The surface covered by the binder lay on the small ribosomal subunit protein bS16 from Chloroflexota. It took in strands, loops and a helical stretch, with charged side chains set among aromatic and aliphatic ones. The binder was a nanobody of 121 residues, numbered here sequentially along the chain rather than by an antibody scheme.

Target sequence: MIKLRLRRTGSKKRPSYRIVVAPSTAPRDGRFLEIVGYYNPLNDPPTVSVKEARLFHWLSVGGQMTDSLKRILKYHGTIERYNLFKSGELTKEDLDVDTDKEGKVAESTETEVSEVEAPEIEMPEVELPTSG

Starting nanobody: QVQLVESGGGLVQAGGSLRLSCAASGFTLDDYNTWWYRQAPGKEREWVAAIIGLIDDIWYADSVKGRFTISRDNAKNTVYLQMNSLKPEDTAVYYCNVRRIVGRSGSENYWGQGTQVTVSA

Backbone model:
Amino acid sequence: MIKLRLRRTGSKKRPSYRIVVAPSTAPRDGRFLEIVGYYNPLNDPPTVSVKEARLFHWLSVGGQMTDSLKRILKYHGTIERYNLFKSGELTKEDLDVDTDKEGKVAESTETEVSEVEAPEIEMPEVELPTSG
Amino acid sequence: QVQLVESGGGLVQAGGSLRLSCAASGFTLDDYNTWWYRQAPGKEREWVAAIIGLIDDIWYADSVKGRFTISRDNAKNTVYLQMNSLKPEDTAVYYCNVRRIVGRSGSENYWGQGTQVTVSA
Repeated sequence: MIKLRLRRTGSKKRPSYRIVVAPSTAPRDGRFLEIVGYYNPLNDPPTVSVKEARLFHWLSVGGQMTDSLKRILKYHGTIERYNLFKSGELTKEDLDVDTDKEGKVAESTETEVSEVEAPEIEMPEVELPTSG
Repeated sequence: QVQLVESGGGLVQAGGSLRLSCAASGFTLDDYNTWWYRQAPGKEREWVAAIIGLIDDIWYADSVKGRFTISRDNAKNTVYLQMNSLKPEDTAVYYCNVRRIVGRSGSENYWGQGTQVTVSA
């Protein structure tokens, strides 16, 4: 069974969290399979960054969210987007477009978001097991 | 309607204690991130304590860690800031703030009116 949950980053200077995928049989503080997003509640406005294609894959194979993560993603609108993806109203090409940078782009500058602000957090390379 | 009502500010001597309250109405605090900020004259507003309500997680700024304690009473829908070992440097207007994400393009961000805390030497 796969669990999706929030973990603090390693820093205690400011509130910051990773959205991680882990086997439910693993200890709560044990290994995780993948980072699929981030939650930064200190930002003004608060931000959620989600790798939608990866998140939706894990949900589709039976991954379960904690209540905390469900509530965050509900208010972010990601749960509704997952339902639209399951129904076919969103396709793979609709995922991961301007969802984590909406505070900056007023929709029309859209030619080139210089998006590569990947998280700079040092992460161990964790091999993703295939379970299905 | 959302309302935040702060109370508990006042004058206190250095080394003393105060307890601030932030009572919310029109919503439940556990769906919001609740922050205590302060602003001293001539300085930028800074956060000092937070409850990340959707996660039930608590954070403190280094300048107040060990002296201030944030807590929440869900039955009263109220967040508290217990301030101990107060110093003149803690003199500021203290603000309660709540934040929540609303969809991809919006957010809620509400402030209380502020309450003055003055710590005399």

All structures and outcomes described here were computed, and none was checked by experiment. In each round, substitutions were made in the best nanobody so far, called the baseline, and the variant was compared with it.

The first round made Leu54→Gly in CDR2. The leucine had rested against the target's helical Arg71, Ile72 and Tyr75, with a backbone hydrogen bond to Arg71. Taken alone, the glycine variant was predicted to bind less tightly than the baseline, and it was dropped. The pose shifted, and glycine only grazed target Ser68 and Arg71. Removing the side chain probably cost a hydrophobic support against the helix.

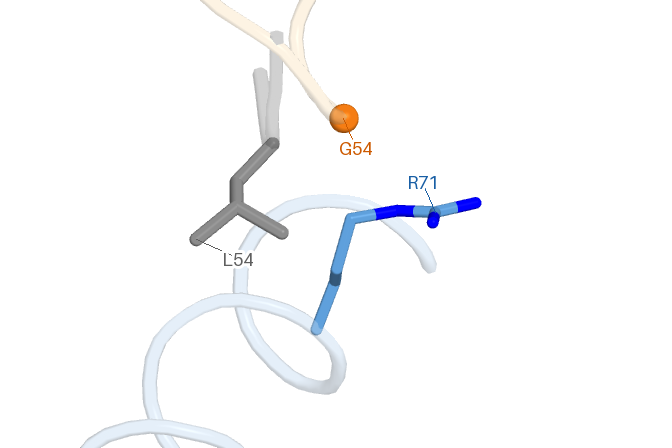
Leu54→Gly near target Arg71, with the old binder laid onto the new pose; close-ups show old side chains in gray, new ones in orange and target residues in blue. Dashes in these pictures mark polar contacts in a single prediction; the text counts only contacts that most of the models share.

Next came Asp57→Arg, also in CDR2. The aspartate had formed a salt bridge with target Arg8 and both touched and hydrogen-bonded to Tyr17. Predicted binding was about unchanged, and the baseline stood. Arginine lost those contacts and lay near the like charge of target Arg28. In the shifted pose, however, binder Asp56 and Gly53 bonded to target Arg71, and binder Ile52 reached Leu42, gains that may have offset the losses.

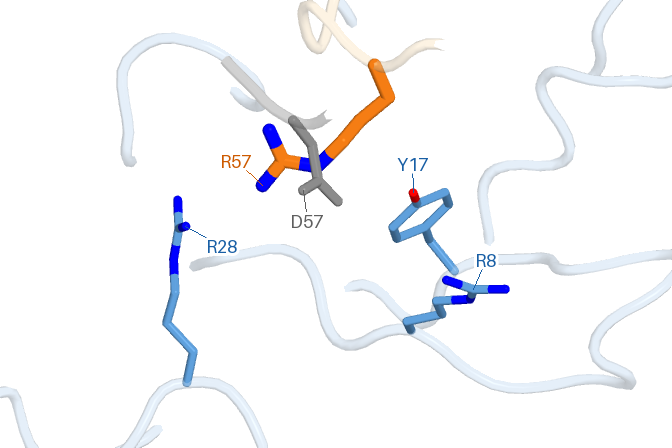
Asp57→Arg with target Arg8, Tyr17 and Arg28.

Trp59→Thr replaced a CDR2 ring that lay against target Arg8, Arg14, Pro15 and Tyr17 and hydrogen-bonded to the last of these. It lowered predicted affinity sharply and was discarded. The binder moved, and threonine bonded instead to the backbone of target Lys12 and Lys13. Such a small side chain presumably could not replace the broad face of the indole.

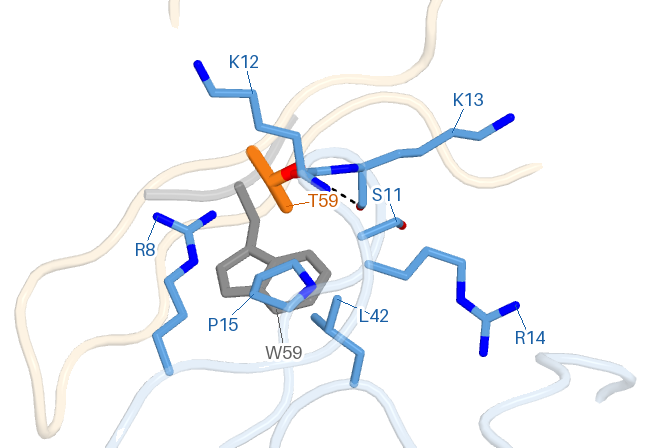
Trp59→Thr with target Arg8 and the loop around Lys13 and Pro15.

The fourth round combined Ile55→Pro, Ile58→Phe and Arg99→Glu. In CDR2, Ile55 had touched target Leu6 and Tyr17, and the backbone of Ile58 had bonded to Arg8. In CDR3, Arg99 had hydrogen-bonded to the backbone of target Leu42 and Asn43 and leaned on Pro46. Together the substitutions made modelled binding far weaker and were rejected. No reliable pose emerged. Proline can distort a loop, and glutamate cannot donate hydrogen bonds as arginine does, but neither effect was isolated.

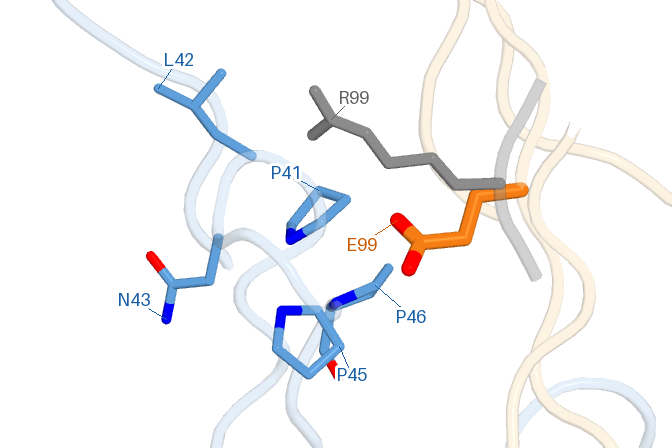
Arg99→Glu laid onto the earlier pose, beside target Leu42, Asn43 and Pro46.

Asp57→Tyr put a neutral aromatic ring in place of the carboxylate that engaged target Arg8 and Tyr17. It was expected to weaken binding greatly, so aspartate stayed. In an altered pose, the tyrosine lay against target Pro15. Like arginine, it gave up the salt bridge, but this time the rearrangement apparently offered too little in return.

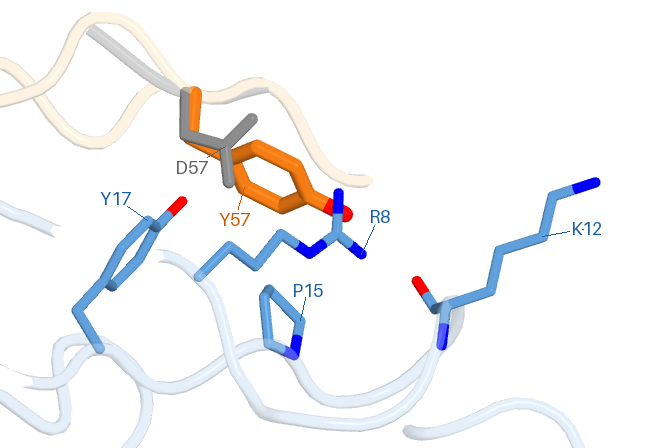
Asp57→Tyr with target Arg8, Pro15 and Tyr17, the old binder laid onto the new pose.

Trp59→Asp set a small acid where the indole had met target Arg8, Arg14, Pro15 and Tyr17. This variant was predicted to bind far less tightly than the baseline and was set aside. It could not be placed on the target with confidence. Although basic residues surrounded the site, a complementary charge seemed a poor exchange for the large ring.

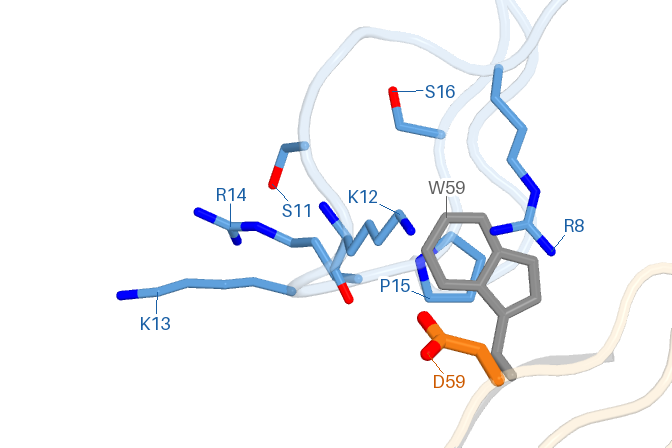
Trp59→Asp laid onto the earlier pose, among target Arg8, Arg14 and Pro15.

The seventh round paired Ile101→Leu with Asn109→Ser in CDR3. The isoleucine had sat among target Pro46, Val48, Tyr75 and His76, while the asparagine had hydrogen-bonded to Asp44. Predicted binding improved, and the pair entered the baseline. Leucine kept the hydrophobic contacts with target Pro46, Val48 and Tyr75, and serine found no lasting partner. These contacts did not explain the gain, and neither substitution could be credited separately.

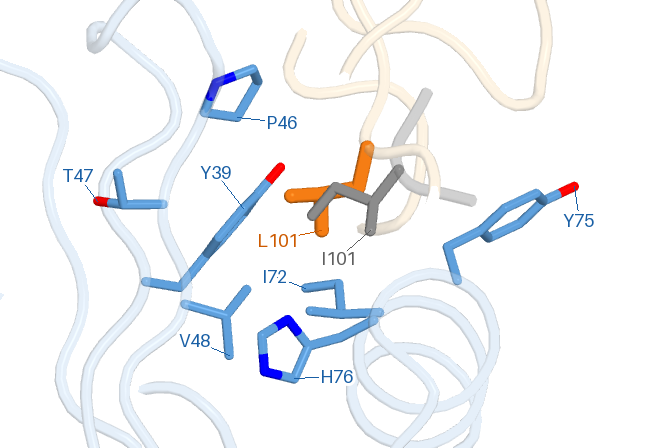
Ile101→Leu with target Pro46, Val48, Tyr75 and His76.

Arg99→Tyr, Arg100→Lys and Leu101→Phe then changed consecutive CDR3 positions. Arg99 had held the backbone of target Leu42 and Asn43, Arg100 had lain against Tyr75, and Leu101 had contacted Pro46, Val48 and Tyr75. The combination lowered computed affinity severely and was not kept. The complex had no dependable arrangement. Lost hydrogen bonds or crowding by the new rings could have contributed, though this round could not distinguish them.

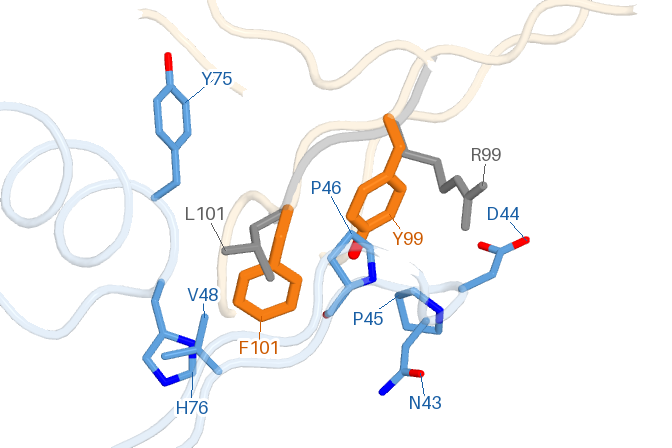
Leu101→Phe and Arg99→Tyr laid onto the earlier pose, near target Asn43, Pro46, Val48 and Tyr75.

The ninth round joined Ile55→Asn to Trp59→Tyr. The isoleucine had by now been touching target Leu6, Tyr17 and Ser68, and the tryptophan still spanned Arg8, Arg14, Pro15 and Tyr17. The pair made predicted binding much weaker and was abandoned. No trustworthy pose was found. Asparagine put a polar amide at a largely hydrophobic contact and tyrosine offered a smaller ring, so either might have been responsible.

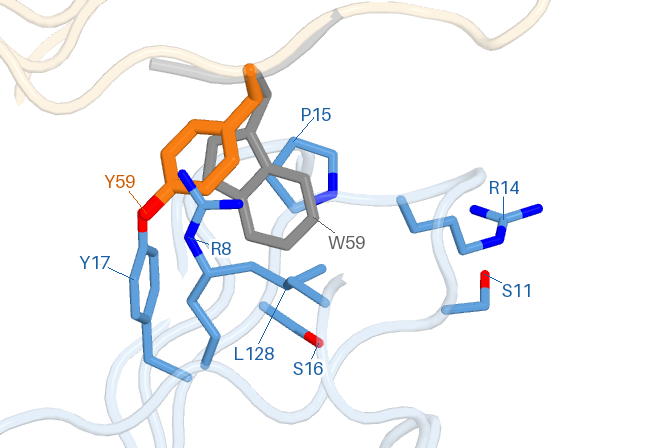
Trp59→Tyr laid onto the earlier pose, with target Arg8, Arg14, Pro15 and Tyr17.

Arg99→Tyr was then made by itself, removing the side chain that bonded to the backbone of target Leu42 and Asn43 and lay along Asp44 and Pro46. It was expected to weaken binding drastically, and arginine was retained. The variant's position on the target was uncertain. A long, flexible cation with several hydrogen-bond donors probably suited this acidic loop better than a rigid phenol. This substitution alone could have accounted for the eighth round's result.

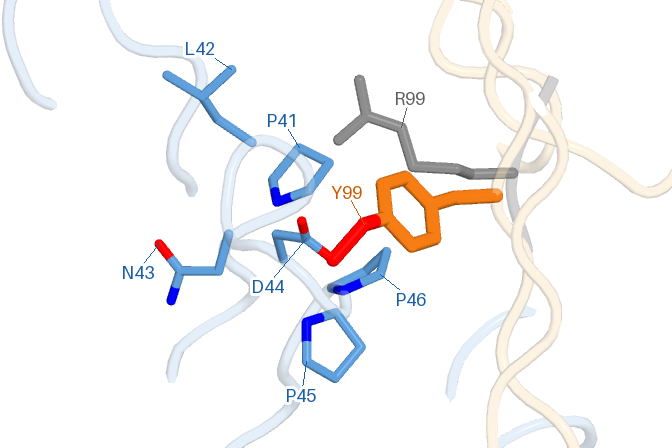
Arg99→Tyr beside the target loop from Pro41 to Pro46.

Ile52→Ser, Leu54→Glu and Trp59→Arg were tried together in CDR2. Ile52 had touched target Tyr17, Tyr39 and Pro41, Leu54 the helix at Arg71, Ile72 and Tyr75, and Trp59 the patch around Pro15. As a set, they were predicted to bind far less tightly than the baseline, which was left in place. No credible pose resulted. Each exchanged a hydrophobic side chain for a polar one, and the combined loss of nonpolar surface was a likely cause.

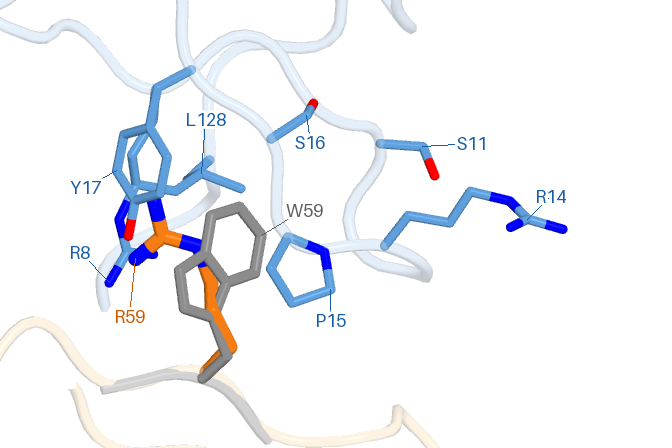
Trp59→Arg laid onto the earlier pose, with target Arg8, Arg14, Pro15 and Tyr17.

The twelfth round coupled Asp57→Glu with Arg104→Tyr. Asp57 had engaged target Arg8 and Tyr17. Arg104, in CDR3, had formed a salt bridge with target Glu52 and touched His76 and Arg81, the latter a like charge. Modelled binding was badly impaired, and neither substitution was carried forward. With no well-defined pose, there were no contacts to show which was responsible.

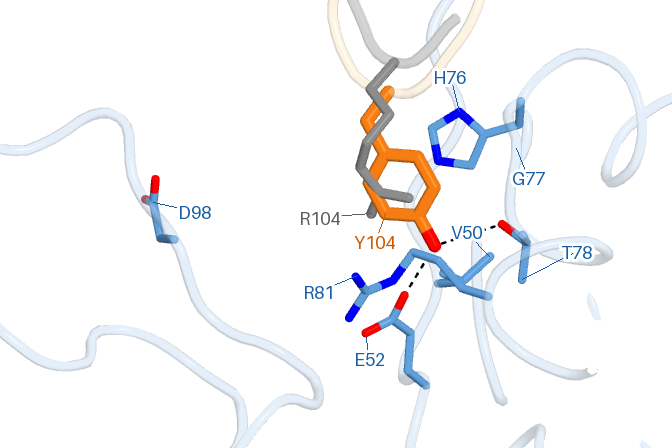
Arg104→Tyr near target Glu52, His76, Thr78 and Arg81.

Ser107→Gly removed a small CDR3 side chain that had rested on target Pro45. It raised predicted affinity and became part of the baseline. Glycine scarcely brushed the proline, so no new contact at this position explained the gain. Its greater backbone freedom may have let the loop settle more comfortably.

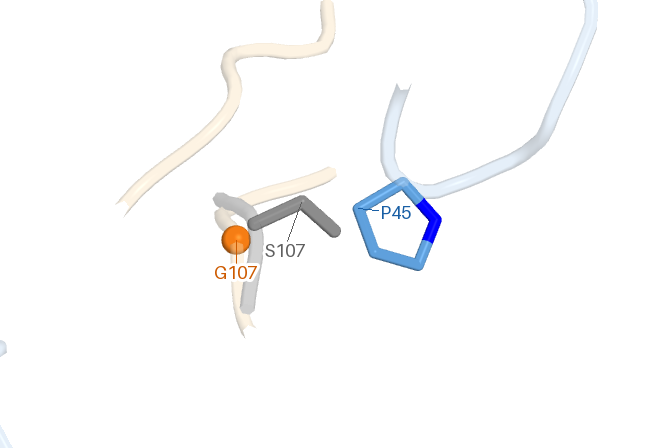
Ser107→Gly beside target Pro45, with the old binder laid onto the new pose.

Asp57→Glu was next examined alone, adding a methylene to the acid that met target Arg8 and Tyr17. It made computed binding weaker, and aspartate remained. Glutamate preserved these contacts and added a salt bridge to target Arg28, but the backbone hydrogen bond from binder Ile58 to target Arg8 disappeared, and CDR3 contacts changed. The longer side chain may have nudged CDR2 out of register, at a cost the extra ion pair did not repay.

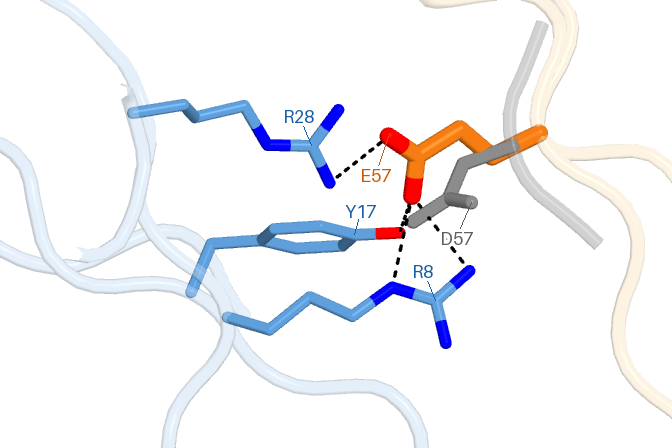
Asp57→Glu with target Arg8, Tyr17 and Arg28.

The fifteenth round brought together Asp57→Glu, Leu101→Ile and Arg104→Tyr. In this baseline, Asp57 still held target Arg8 and Tyr17, Leu101 touched Pro46, Tyr75 and His76, and Arg104 merely sat near the like charge of Arg81. The set was expected to weaken binding greatly and was rejected. Glutamate kept the salt bridge but not the hydrogen bond to target Tyr17. Isoleucine made only a backbone hydrogen bond to target Tyr39, and tyrosine just grazed Pro45. CDR3 appeared to have lost its seat, and a new salt bridge from binder Asp62 to target Lys12 seemingly did not compensate.

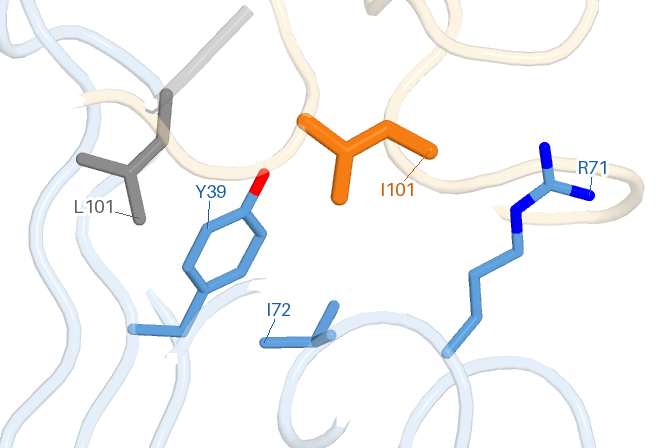
Leu101→Ile with target Tyr39, Arg71 and Ile72, the old binder laid onto the new pose.

Ile52→Gly, Arg99→His and Arg100→Lys followed. The old residues had contacted, respectively, target Tyr17, Tyr39 and Pro41, the loop from Leu42 to Pro46, and Tyr75. The variant was predicted to bind far less tightly than the baseline and went no further. Its docking was unresolved. Histidine lacked arginine's reach, consistent with the earlier losses at position 99, though the other substitutions may have shared the blame.

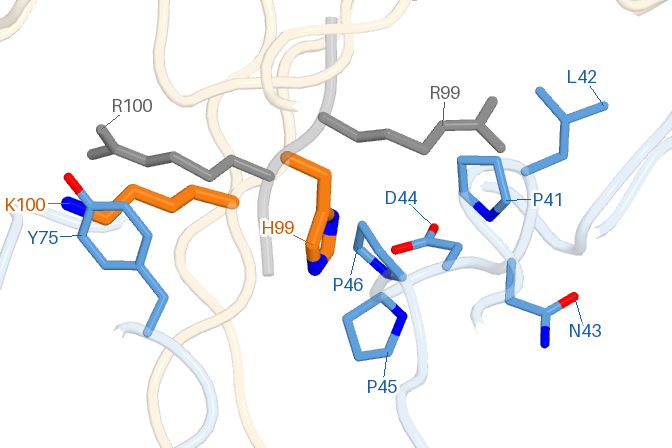
Arg99→His and Arg100→Lys with the target's Pro41 to Pro46 loop and Tyr75.

The seventeenth round combined Asn33→Asp in CDR1 with Leu101→Ile and Arg104→Tyr. Asn33 had hydrogen-bonded to target Tyr39, Leu101 had touched Pro46, Tyr75 and His76, and Arg104 had lain near Arg81. Predicted binding improved, and all three were adopted. Aspartate kept the bond to target Tyr39, and isoleucine nestled among Tyr39, Pro46, Thr47, Val48 and His76. Tyrosine lay along target His76, Gly77 and Arg81, hydrogen-bonding to Glu52 and Thr78 and, backbone to backbone, to His76. Binder Trp111 also gained a bond to target Asp44.

A neutral ring plausibly filled the site at position 104 without repelling target Arg81, but no substitution was isolated. The same CDR3 pair had fared badly alongside Glu57 and without Asp33, suggesting that its value depended on the rest of the binder.

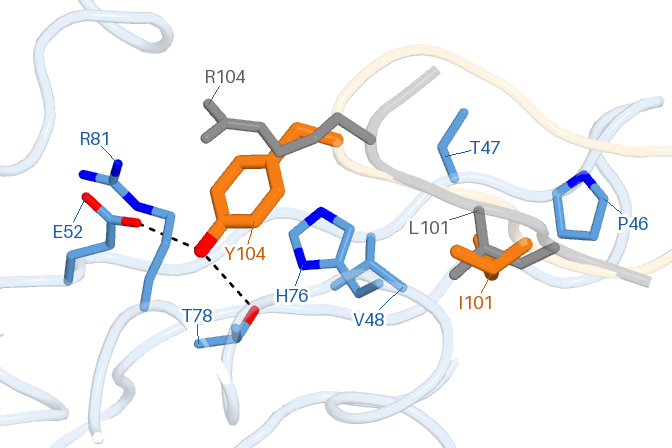
Arg104→Tyr and Leu101→Ile with target Pro46, Val48, Glu52, His76, Thr78 and Arg81.

This variant was the best overall, with a confidently modelled interface and far better predicted binding than the starting nanobody. It carried Asn33→Asp, Arg104→Tyr, Ser107→Gly and Asn109→Ser, while position 101 had returned to isoleucine.

Final nanobody: QVQLVESGGGLVQAGGSLRLSCAASGFTLDDYDTWWYRQAPGKEREWVAAIIGLIDDIWYADSVKGRFTISRDNAKNTVYLQMNSLKPEDTAVYYCNVRRIVGYSGGESYWGQGTQVTVSA

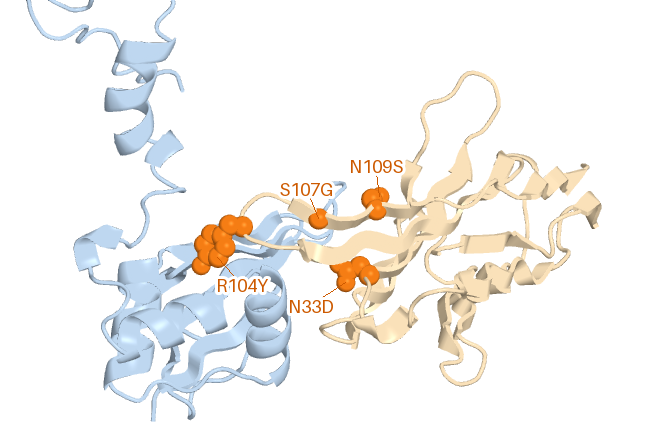
The whole final complex, target in pale blue and binder in pale orange, with side chains that differ from the start as orange spheres.

For this target, the predictions favored a binder anchored through CDR2 and CDR3. They preferred tryptophan at binder position 59 over target Pro15 and Tyr17, leucine at 54 against the helix, a short acid at 57 facing Arg8, and arginine at 99 reaching the backbone of Pro41 to Asn43. Glycine was favored at 107. With support only from combined substitutions, they also favored branched hydrophobic residues at 52, 55 and 101, aspartate at 33, serine at 109, and tyrosine at 104 between target Glu52 and Arg81. They argued against shrinking the side chains at 54 and 59, replacing Arg99, or putting glutamate or tyrosine at 57, where arginine held even only in a shifted pose.